Target, a PPC domain-containing protein from Clostridium perfringens: MEIIECLYSIDIQNPSDLNIVVENLDNIKMNWLLYSADDLSNYVDYANVGGNKLSNTCKLNPGKYYLCVYQFENSGTGNYTVNLQNK

Starting design, a 69-residue minibinder: NPPVEATSPSMGIKVEALSLNGAPVRARIEADPVRGTITITGPVDLSLTEDEIREALKRAKPREKAAAQ

Predicted complex (target, then binder):
């Protein structure tokens, strides 16, 4: 467990309806969690259902957030994409 | 290893891959001004629990703010 490349900071300047789509390219069991930097004890949004695309539209106030993309059940190695788009 | 990041002025969003312990970042982050999107491509090769994620976030977040404490 040497590399933490599942973690991204997101700085939001304006109130946003941010669509987050994580696509699993290699059939890995994956989830994502979104945290506000103001409170790391509670995620503000997530997606963990469906097939190879994990999508949610998140209503975000300006501020700093952390997106964590991770696999569960030790299901393998591979690649994913994240697409971020204002709706 | 420079940080991997993208800024989209039209979205009003900046995204940056975080590195712990100075490890190289293998993710790529690209803004697409035609589509108005930001795309991240990255590998995954470990499984985390929610508690491990929360602990990693604490370590990634306070590098600059830990110096202030």
């Amino acid at each position: 467990m040497e590399i933490i490349e599942c973690l991204y900071s997101i700085d939001i300047q304006n109130p946003s309806d941010l669509n987050i789509v994580v696509e699993n390219l290699d059939n890995i069991k994956m989830n994502w969690l979104l945290y506000s930097a103001d409170d790391l004890s509670n995620y503000v949004d997530y997606a963990n259902v469906g097939g190879n695309k994990l999508s949610n539209t998140c209503k975000l106030n300006p501020g700093k957030y952390y997106l964590c993309v991770y696999q569960f059940e030790n299901s393998g190695t591979g690649n994913y994409t994240v697409n971020l788009q204002n709706k | 290893n420079p940080p991997v990041e993208a800024t989209s002025p039209s979205m009003g969003i900046k995204v940056e891959a975080l590195s712990l312990n100075g490890a190289p970042v293998r993710a790529r982050i690209e803004a697409d001004p035609v589509r108005g999107t930001i795309t991240i491509t990255g590998p995954v090769d470990l499984s985390l629990t929610e508690d491990e994620i929360r602990e990693a976030l604490k370590r990634a977040k306070p590098r600059e703010k830990a110096a202030a404490q």

All structures and binding outcomes here came from computed models of the interface, with nothing measured.

The starting binder paired its backbone with two target strands. Binder residues 12–18, mostly strand 2, ran along target Leu7–Gln13, while strand 4 ran along target Gly78–Leu84. A binder loop reached target Gln71–Asn74, and the following helix lay across a largely hydrophobic face formed by target Leu7, Tyr35, Leu40, Tyr66, Cys68 and Tyr70. Each variant was made from and compared with the best design so far, called the working design.

## Variant 1

Binder Ser10, a loop residue without steady target contact, was mutated to Glu. Predicted binding was unchanged, and the mutation was not kept. The glutamate found no lasting partner either.

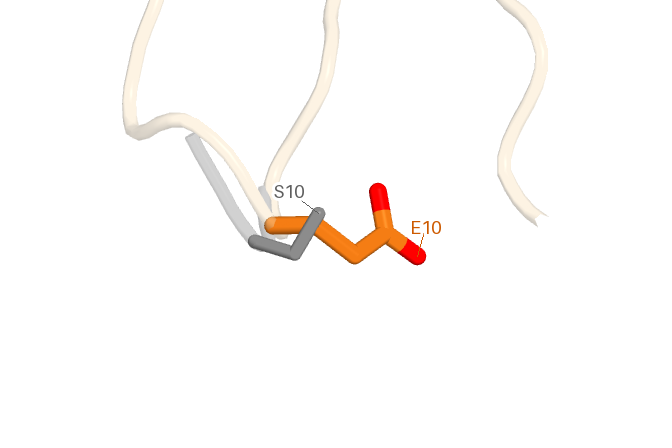
Ser10 to Glu, with the old side chain gray and the new one orange; target residues, otherwise blue, are too distant to appear. Throughout, dashed lines are the polar contacts of just the one model drawn; a bond that most other predictions lack is treated as absent in the text.

## Variant 2

Pro2 to Ile altered another binder loop position lacking a regular target partner. It made no appreciable difference to predicted binding and was set aside. Ile2 also stayed off the interface.

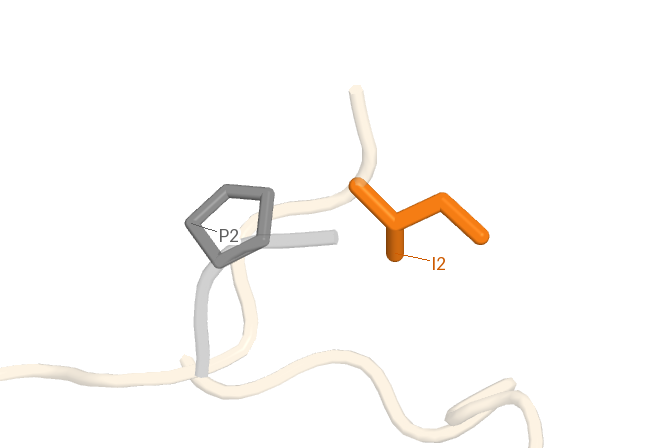
Pro2 to Ile, with the old binder overlaid on the new pose and no target residue nearby.

## Variant 3

Binder loop residue Val25, which grazed target Glu5, became Pro. Predicted binding held level, so valine stayed. Proline made the same marginal contact.

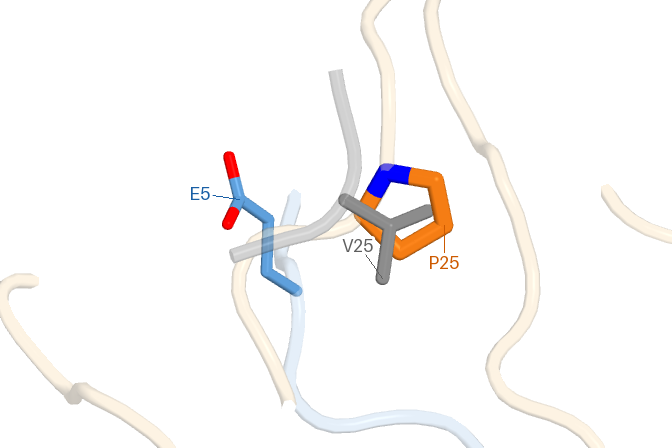
Val25 to Pro beside target Glu5.

## Variant 4

Lys14 to Ser and Ile38 to Tyr changed both pairing strands. Their backbones had bonded to target Asp11 and Leu84, respectively, with Ile38 also resting against Leu84. Predicted binding was greatly reduced, and the pair was discarded.

Those contacts survived, but binder Met11 lost its packing against target Leu84–Asn86. The bulkier tyrosine may have displaced it, although neither mutation was tested alone.

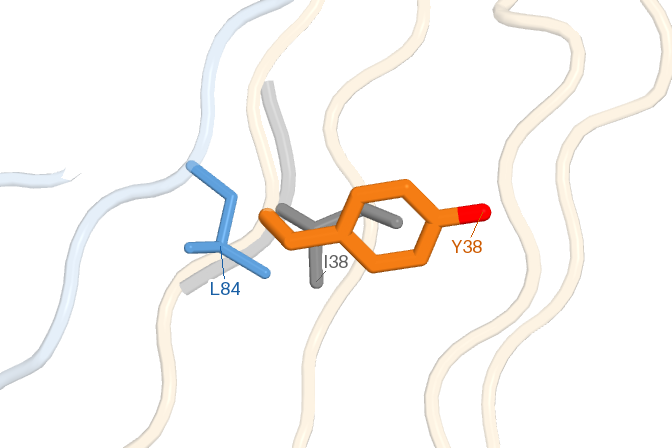
Ile38 to Tyr beside target Leu84.

## Variant 5

Gly42 to Asn and Val44 to Ala in strand 4 accompanied Ile53 to Trp in the helix. Gly42 had paired with target Tyr80, Val44 had touched target Met30, Gln71 and Tyr80, and Ile53 had met target Tyr35, Cys68 and Tyr70. Predicted binding was about the same, and none was retained.

The pose shifted. Asn42 hydrogen-bonded to target Tyr8 and Tyr80, and Trp53 reached target Cys6 and Leu7, but Ala44 left valine's site for target Ile4. Gains and losses may have cancelled.

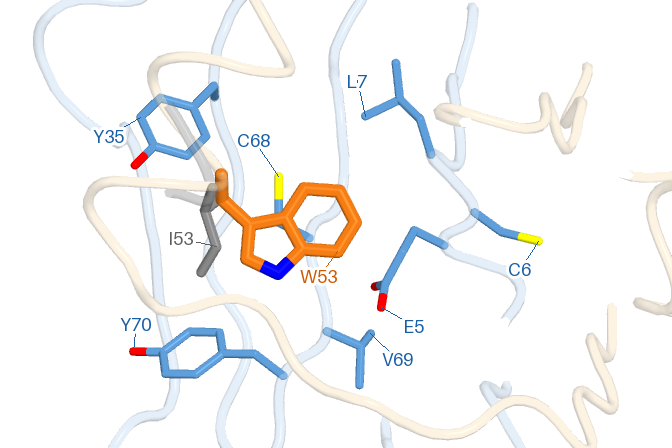
Ile53 to Trp among target Cys6, Leu7, Tyr35, Cys68 and Tyr70.

## Variant 6

Val25 to Leu revisited the binder loop position that brushed target Glu5. With predicted binding unchanged, the starting sequence remained the working design. Leucine had no persistent contact, consistent with a peripheral position.

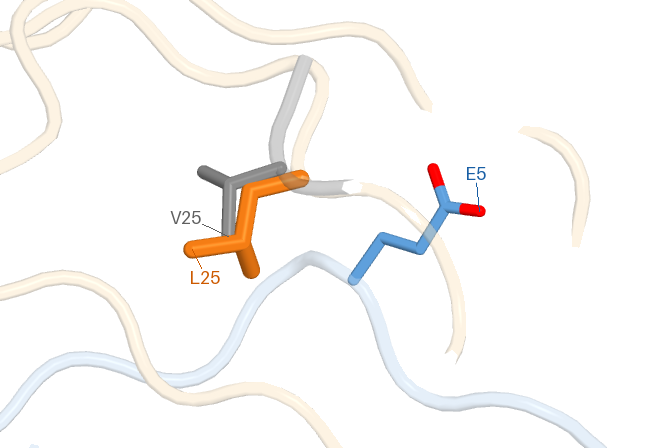
Val25 to Leu near target Glu5.

## Variant 7

Ser47 to Pro was combined with Arg63 to Leu. The loop serine had lain against target Gln71, Phe72 and Asn74, whereas the helical arginine had no steady partner. Predicted binding improved, and both were carried forward.

Pro47 touched target Gln71, Glu73 and Asn74, and binder Glu64 gained a salt bridge to target Lys64. Proline may have stiffened the loop, but the mutation next to Glu64 could also have contributed.

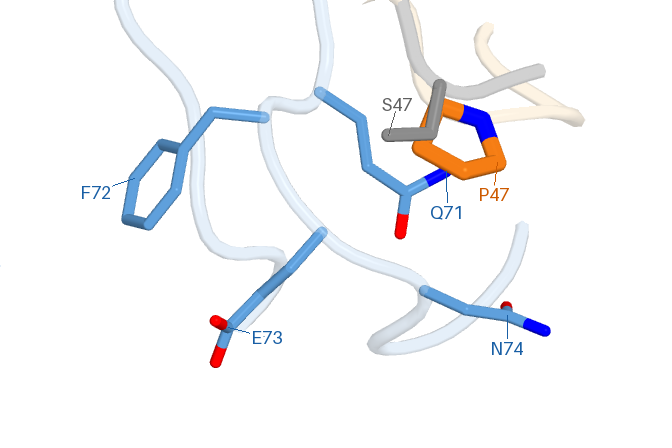
Ser47 to Pro against target Gln71–Asn74.

## Variant 8

This variant carried Met11 to His, Ile13 to Tyr and Ile53 to Asp. Met11 in the loop had covered target Leu84–Asn86, Ile13 in strand 2 had met target Leu18, and Ile53 had touched target Cys68 and Tyr70. The set was predicted to diminish binding sharply and was dropped.

His11 kept only a backbone hydrogen bond to target Asn86. Tyr13 reached target Leu84, against which binder Ile38 no longer packed. Asp53 kept the same neighbours, placing a charge on a nonpolar patch. Any of these changes could have been costly.

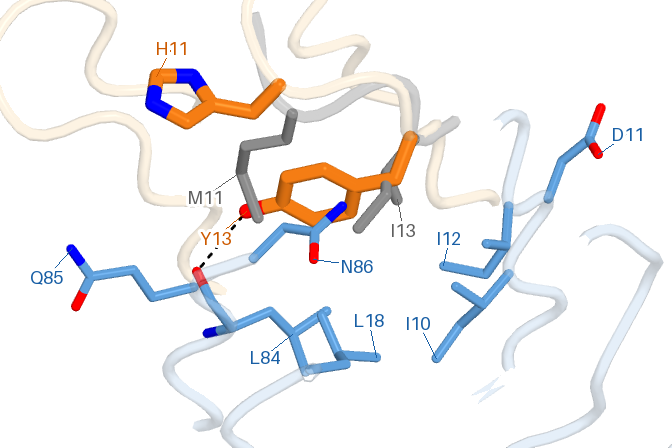
Ile13 to Tyr and Met11 to His near target Leu18 and Leu84–Asn86.

## Variant 9

The mutations were Glu16 to Arg, Arg35 to Lys and Leu57 to Val. Glu16 had paired with target Ser9, loop residue Arg35 had skimmed target Gln85, and helical Leu57 had contacted target Leu7, Tyr35 and Tyr66. Together they were predicted to boost binding, and all entered the working design.

Arg16 and Lys35 preserved the earlier contacts. Val57 sat against target Tyr35 and Leu40, while binder Ile53 and Lys61 picked up target Tyr35 and Tyr66, respectively. A smaller residue perhaps helped the helix settle, though its effect was not isolated.

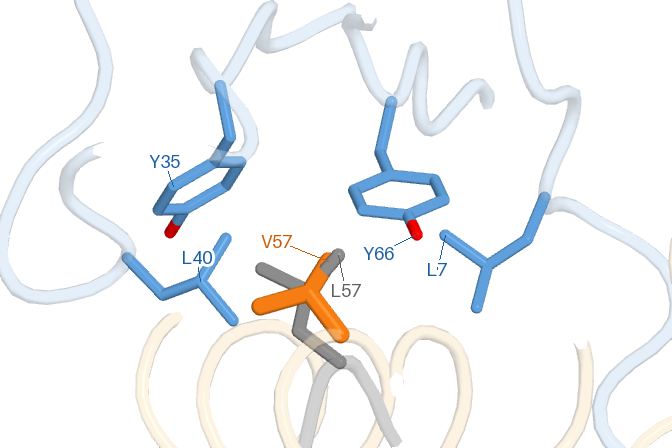
Leu57 to Val among target Leu7, Tyr35, Leu40 and Tyr66.

## Variant 10

Val15 to Ser replaced a strand residue resting on target Ile10, and Asn21 to Val replaced a loop residue just reaching target Ile3. Predicted binding was reduced, so neither was kept.

Ser15 hydrogen-bonded to the backbone of target Ser9, and Val21 leaned on target Ile3. These gains plausibly failed to repay the lost hydrophobic contact with Ile10.

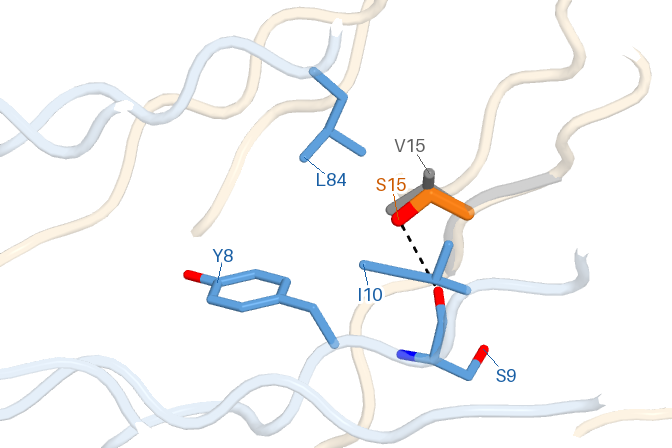
Val15 to Ser near target Tyr8, Ser9, Ile10 and Leu84.

## Variant 11

Gly12 to Tyr, Arg16 to Tyr and Thr37 to Val all lay in binder strands. The first two positions had paired with target Gln13 and Ser9, and Thr37 had touched target Gln85. Predicted binding fell, and the variant was not adopted.

Pairing persisted, and Tyr12 added packing against target Gln13 and Asn14. Tyr16 hydrogen-bonded to target Ser9 and Lys64, while Val37 reached target Asn83. The contacts did not explain the decline.

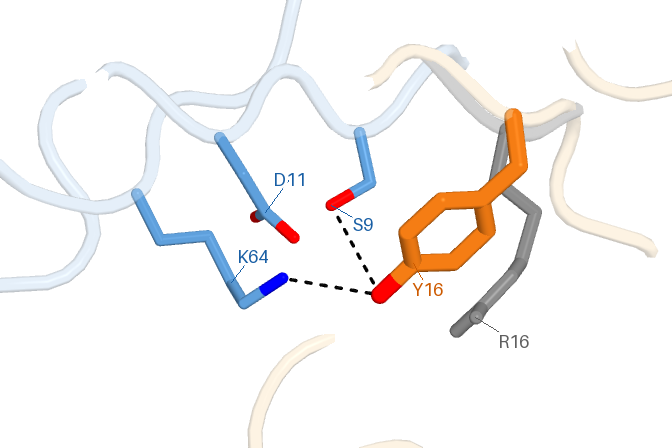
Arg16 to Tyr near target Ser9, Asp11 and Lys64.

## Variant 12

Leu20 to Phe in a loop joined Ile53 to Val and Val57 to Phe in the helix. On the target, Leu20 had touched Ile4 and Leu7; Ile53 had touched Leu33, Tyr35, Cys68 and Tyr70; and Val57 had touched Tyr35 and Leu40. The combination lowered predicted binding and was discarded.

Phe20 kept its partners. Val53 lost target Leu33 and Tyr35, while Phe57 spread over both but left target Leu40. This redistribution of bulk may have fitted the surface less well.

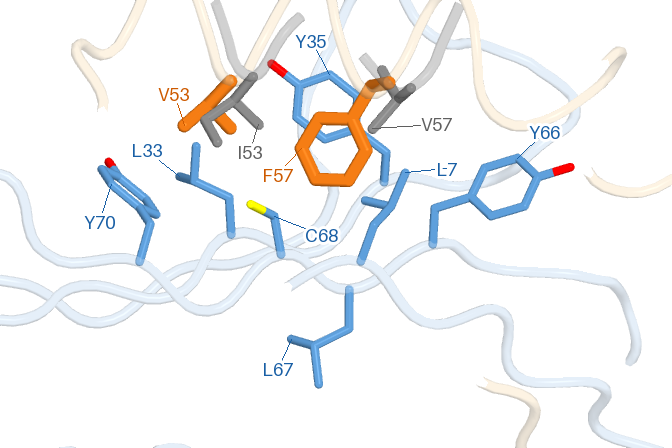
Val57 to Phe and Ile53 to Val against target Leu7, Leu33, Tyr35, Tyr66, Cys68 and Tyr70.

## Variant 13

Met11 to Leu, Pro43 to Val and Val57 to Lys were made together. Met11 had covered target Leu84–Asn86, Pro43 in strand 4 had grazed target Glu5 and Gly78–Tyr80, and Val57 had met target Tyr35 and Leu40. Binding was predicted to weaken, and the working design stood.

In a shifted pose, Leu11 lost target Leu84 and the hydrogen bond to Asn86, Val43 remained marginal, and Lys57 moved to target Tyr70. A charge on the helix's hydrophobic face was one possible cause.

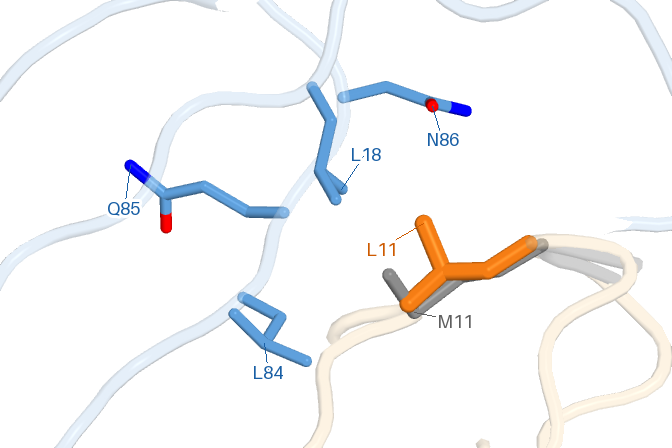
Met11 to Leu near target Leu18 and Leu84–Asn86.

## Variant 14

Ala17 to Met altered a strand 2 residue facing target Tyr8, and Thr41 to Gly altered a strand 4 residue in faint contact with target Tyr80 and Thr81. Predicted binding dropped steeply, and both were rejected.

Met17 touched target Glu5 as well as Tyr8, and Gly41 kept its faint contacts, which explained little. Crowding by methionine or loosening of the strand by glycine might have been responsible.

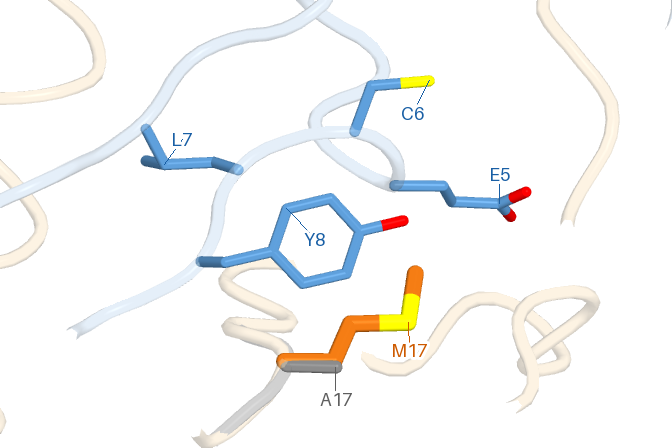
Ala17 to Met beside target Glu5–Tyr8.

## Variant 15

Binder Ile40, which lay against target Tyr8 and Val82 from strand 4, was mutated to Asn. This alone greatly reduced predicted binding, so isoleucine was retained.

Asn40 kept the backbone bond to Val82 and hydrogen-bonded to Tyr8, but packed against neither. Binder Ile38 and Val44 also lost packing against target Leu84 and Met30, respectively. A polar bond evidently made a poor substitute for nonpolar burial here.

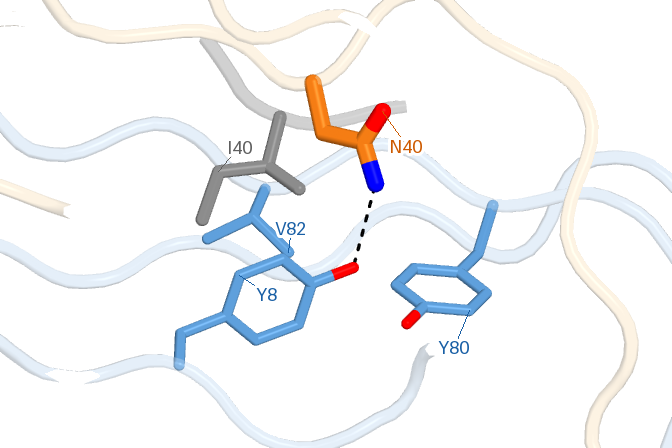
Ile40 to Asn among target Tyr8, Tyr80 and Val82.

## Variant 16

Pro62 to Glu changed a binder helix residue with no lasting target contact. Predicted binding was improved, and the mutation was kept.

Glu62 had no steady partner either, but binder Glu64 gained target Tyr66, while Ile53 lost target Tyr35. The benefit was probably indirect, since replacing proline restores a backbone amide hydrogen for helical bonding.

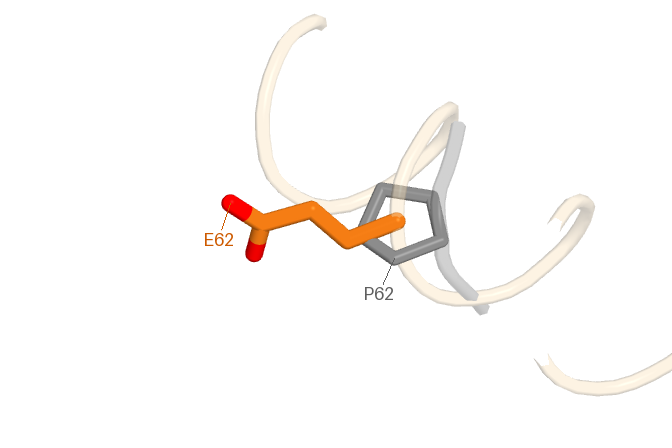
Pro62 to Glu, with no target residue close enough to show.

## Variant 17

Thr41 to Leu was paired with Ala60 to Tyr. Thr41 had brushed target Tyr80 and Thr81, and helical Ala60 had rested on target Tyr66. The pair was predicted to diminish binding and was not kept.

Leu41 met target Asn79, while Tyr60 reached target Leu7 and the backbone of Ile4. Binder Leu20 lost target Leu7, and Val44 lost target Tyr80, suggesting that new contacts came at the expense of established ones.

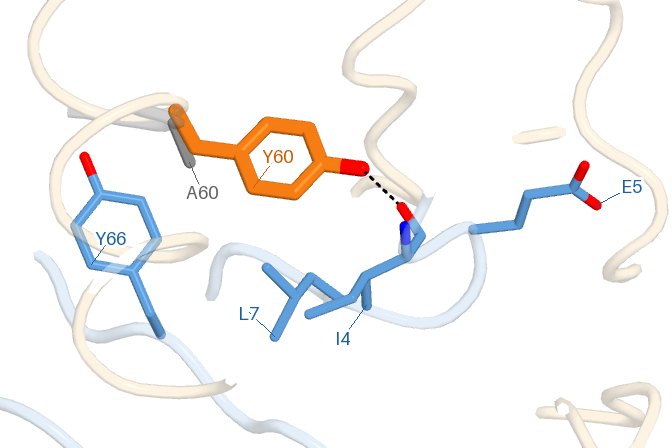
Ala60 to Tyr near target Ile4, Glu5, Leu7 and Tyr66.

## Final design

Variant 16 was the best overall, with a confidently modelled interface and predicted binding greatly improved over the start. It carried Glu16 to Arg, Arg35 to Lys, Ser47 to Pro, Leu57 to Val, Pro62 to Glu and Arg63 to Leu.

Final sequence: NPPVEATSPSMGIKVRALSLNGAPVRARIEADPVKGTITITGPVDLPLTEDEIREAVKRAKELEKAAAQ

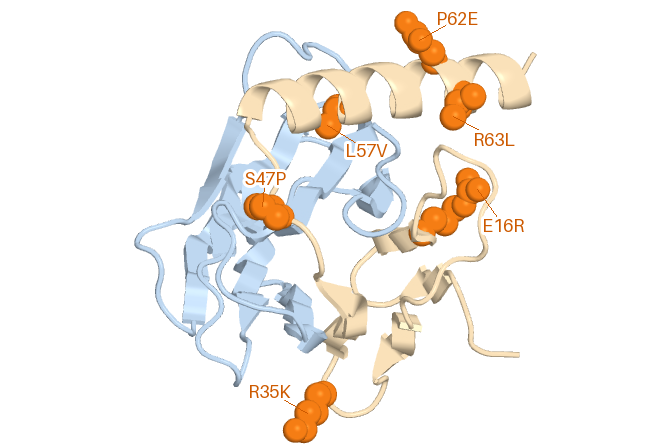
The final complex, with the target pale blue, the binder pale orange and side chains that differ from the start as orange spheres.

## What the target favored

The predictions favored backbone pairing along both target strands, supported by modestly sized nonpolar side chains. The clearest case was binder Ile40 against target Tyr8 and Val82. Combined mutations also suggested preserving binder Met11 and Ile38 around target Leu84, Ile13 on target Leu18, Val15 on target Ile10, and Ala17 on target Tyr8.

On the target's tyrosine-rich face, the preferred binder helix presented Ile53, a compact Val57 and a small Ala60, with Glu64 bridging to target Lys64. Glutamate was favored over proline at binder position 62, whereas proline at loop position 47 belonged to a favorable pair. Binder positions 2, 10 and 25 tolerated the substitutions tried.

The predictions argued against a polar residue at binder position 40 and, less directly, against serine at 15, charges at 53 or 57, and extra bulk at 17, 38 or 60. Larger side chains often added contacts without improving predicted binding.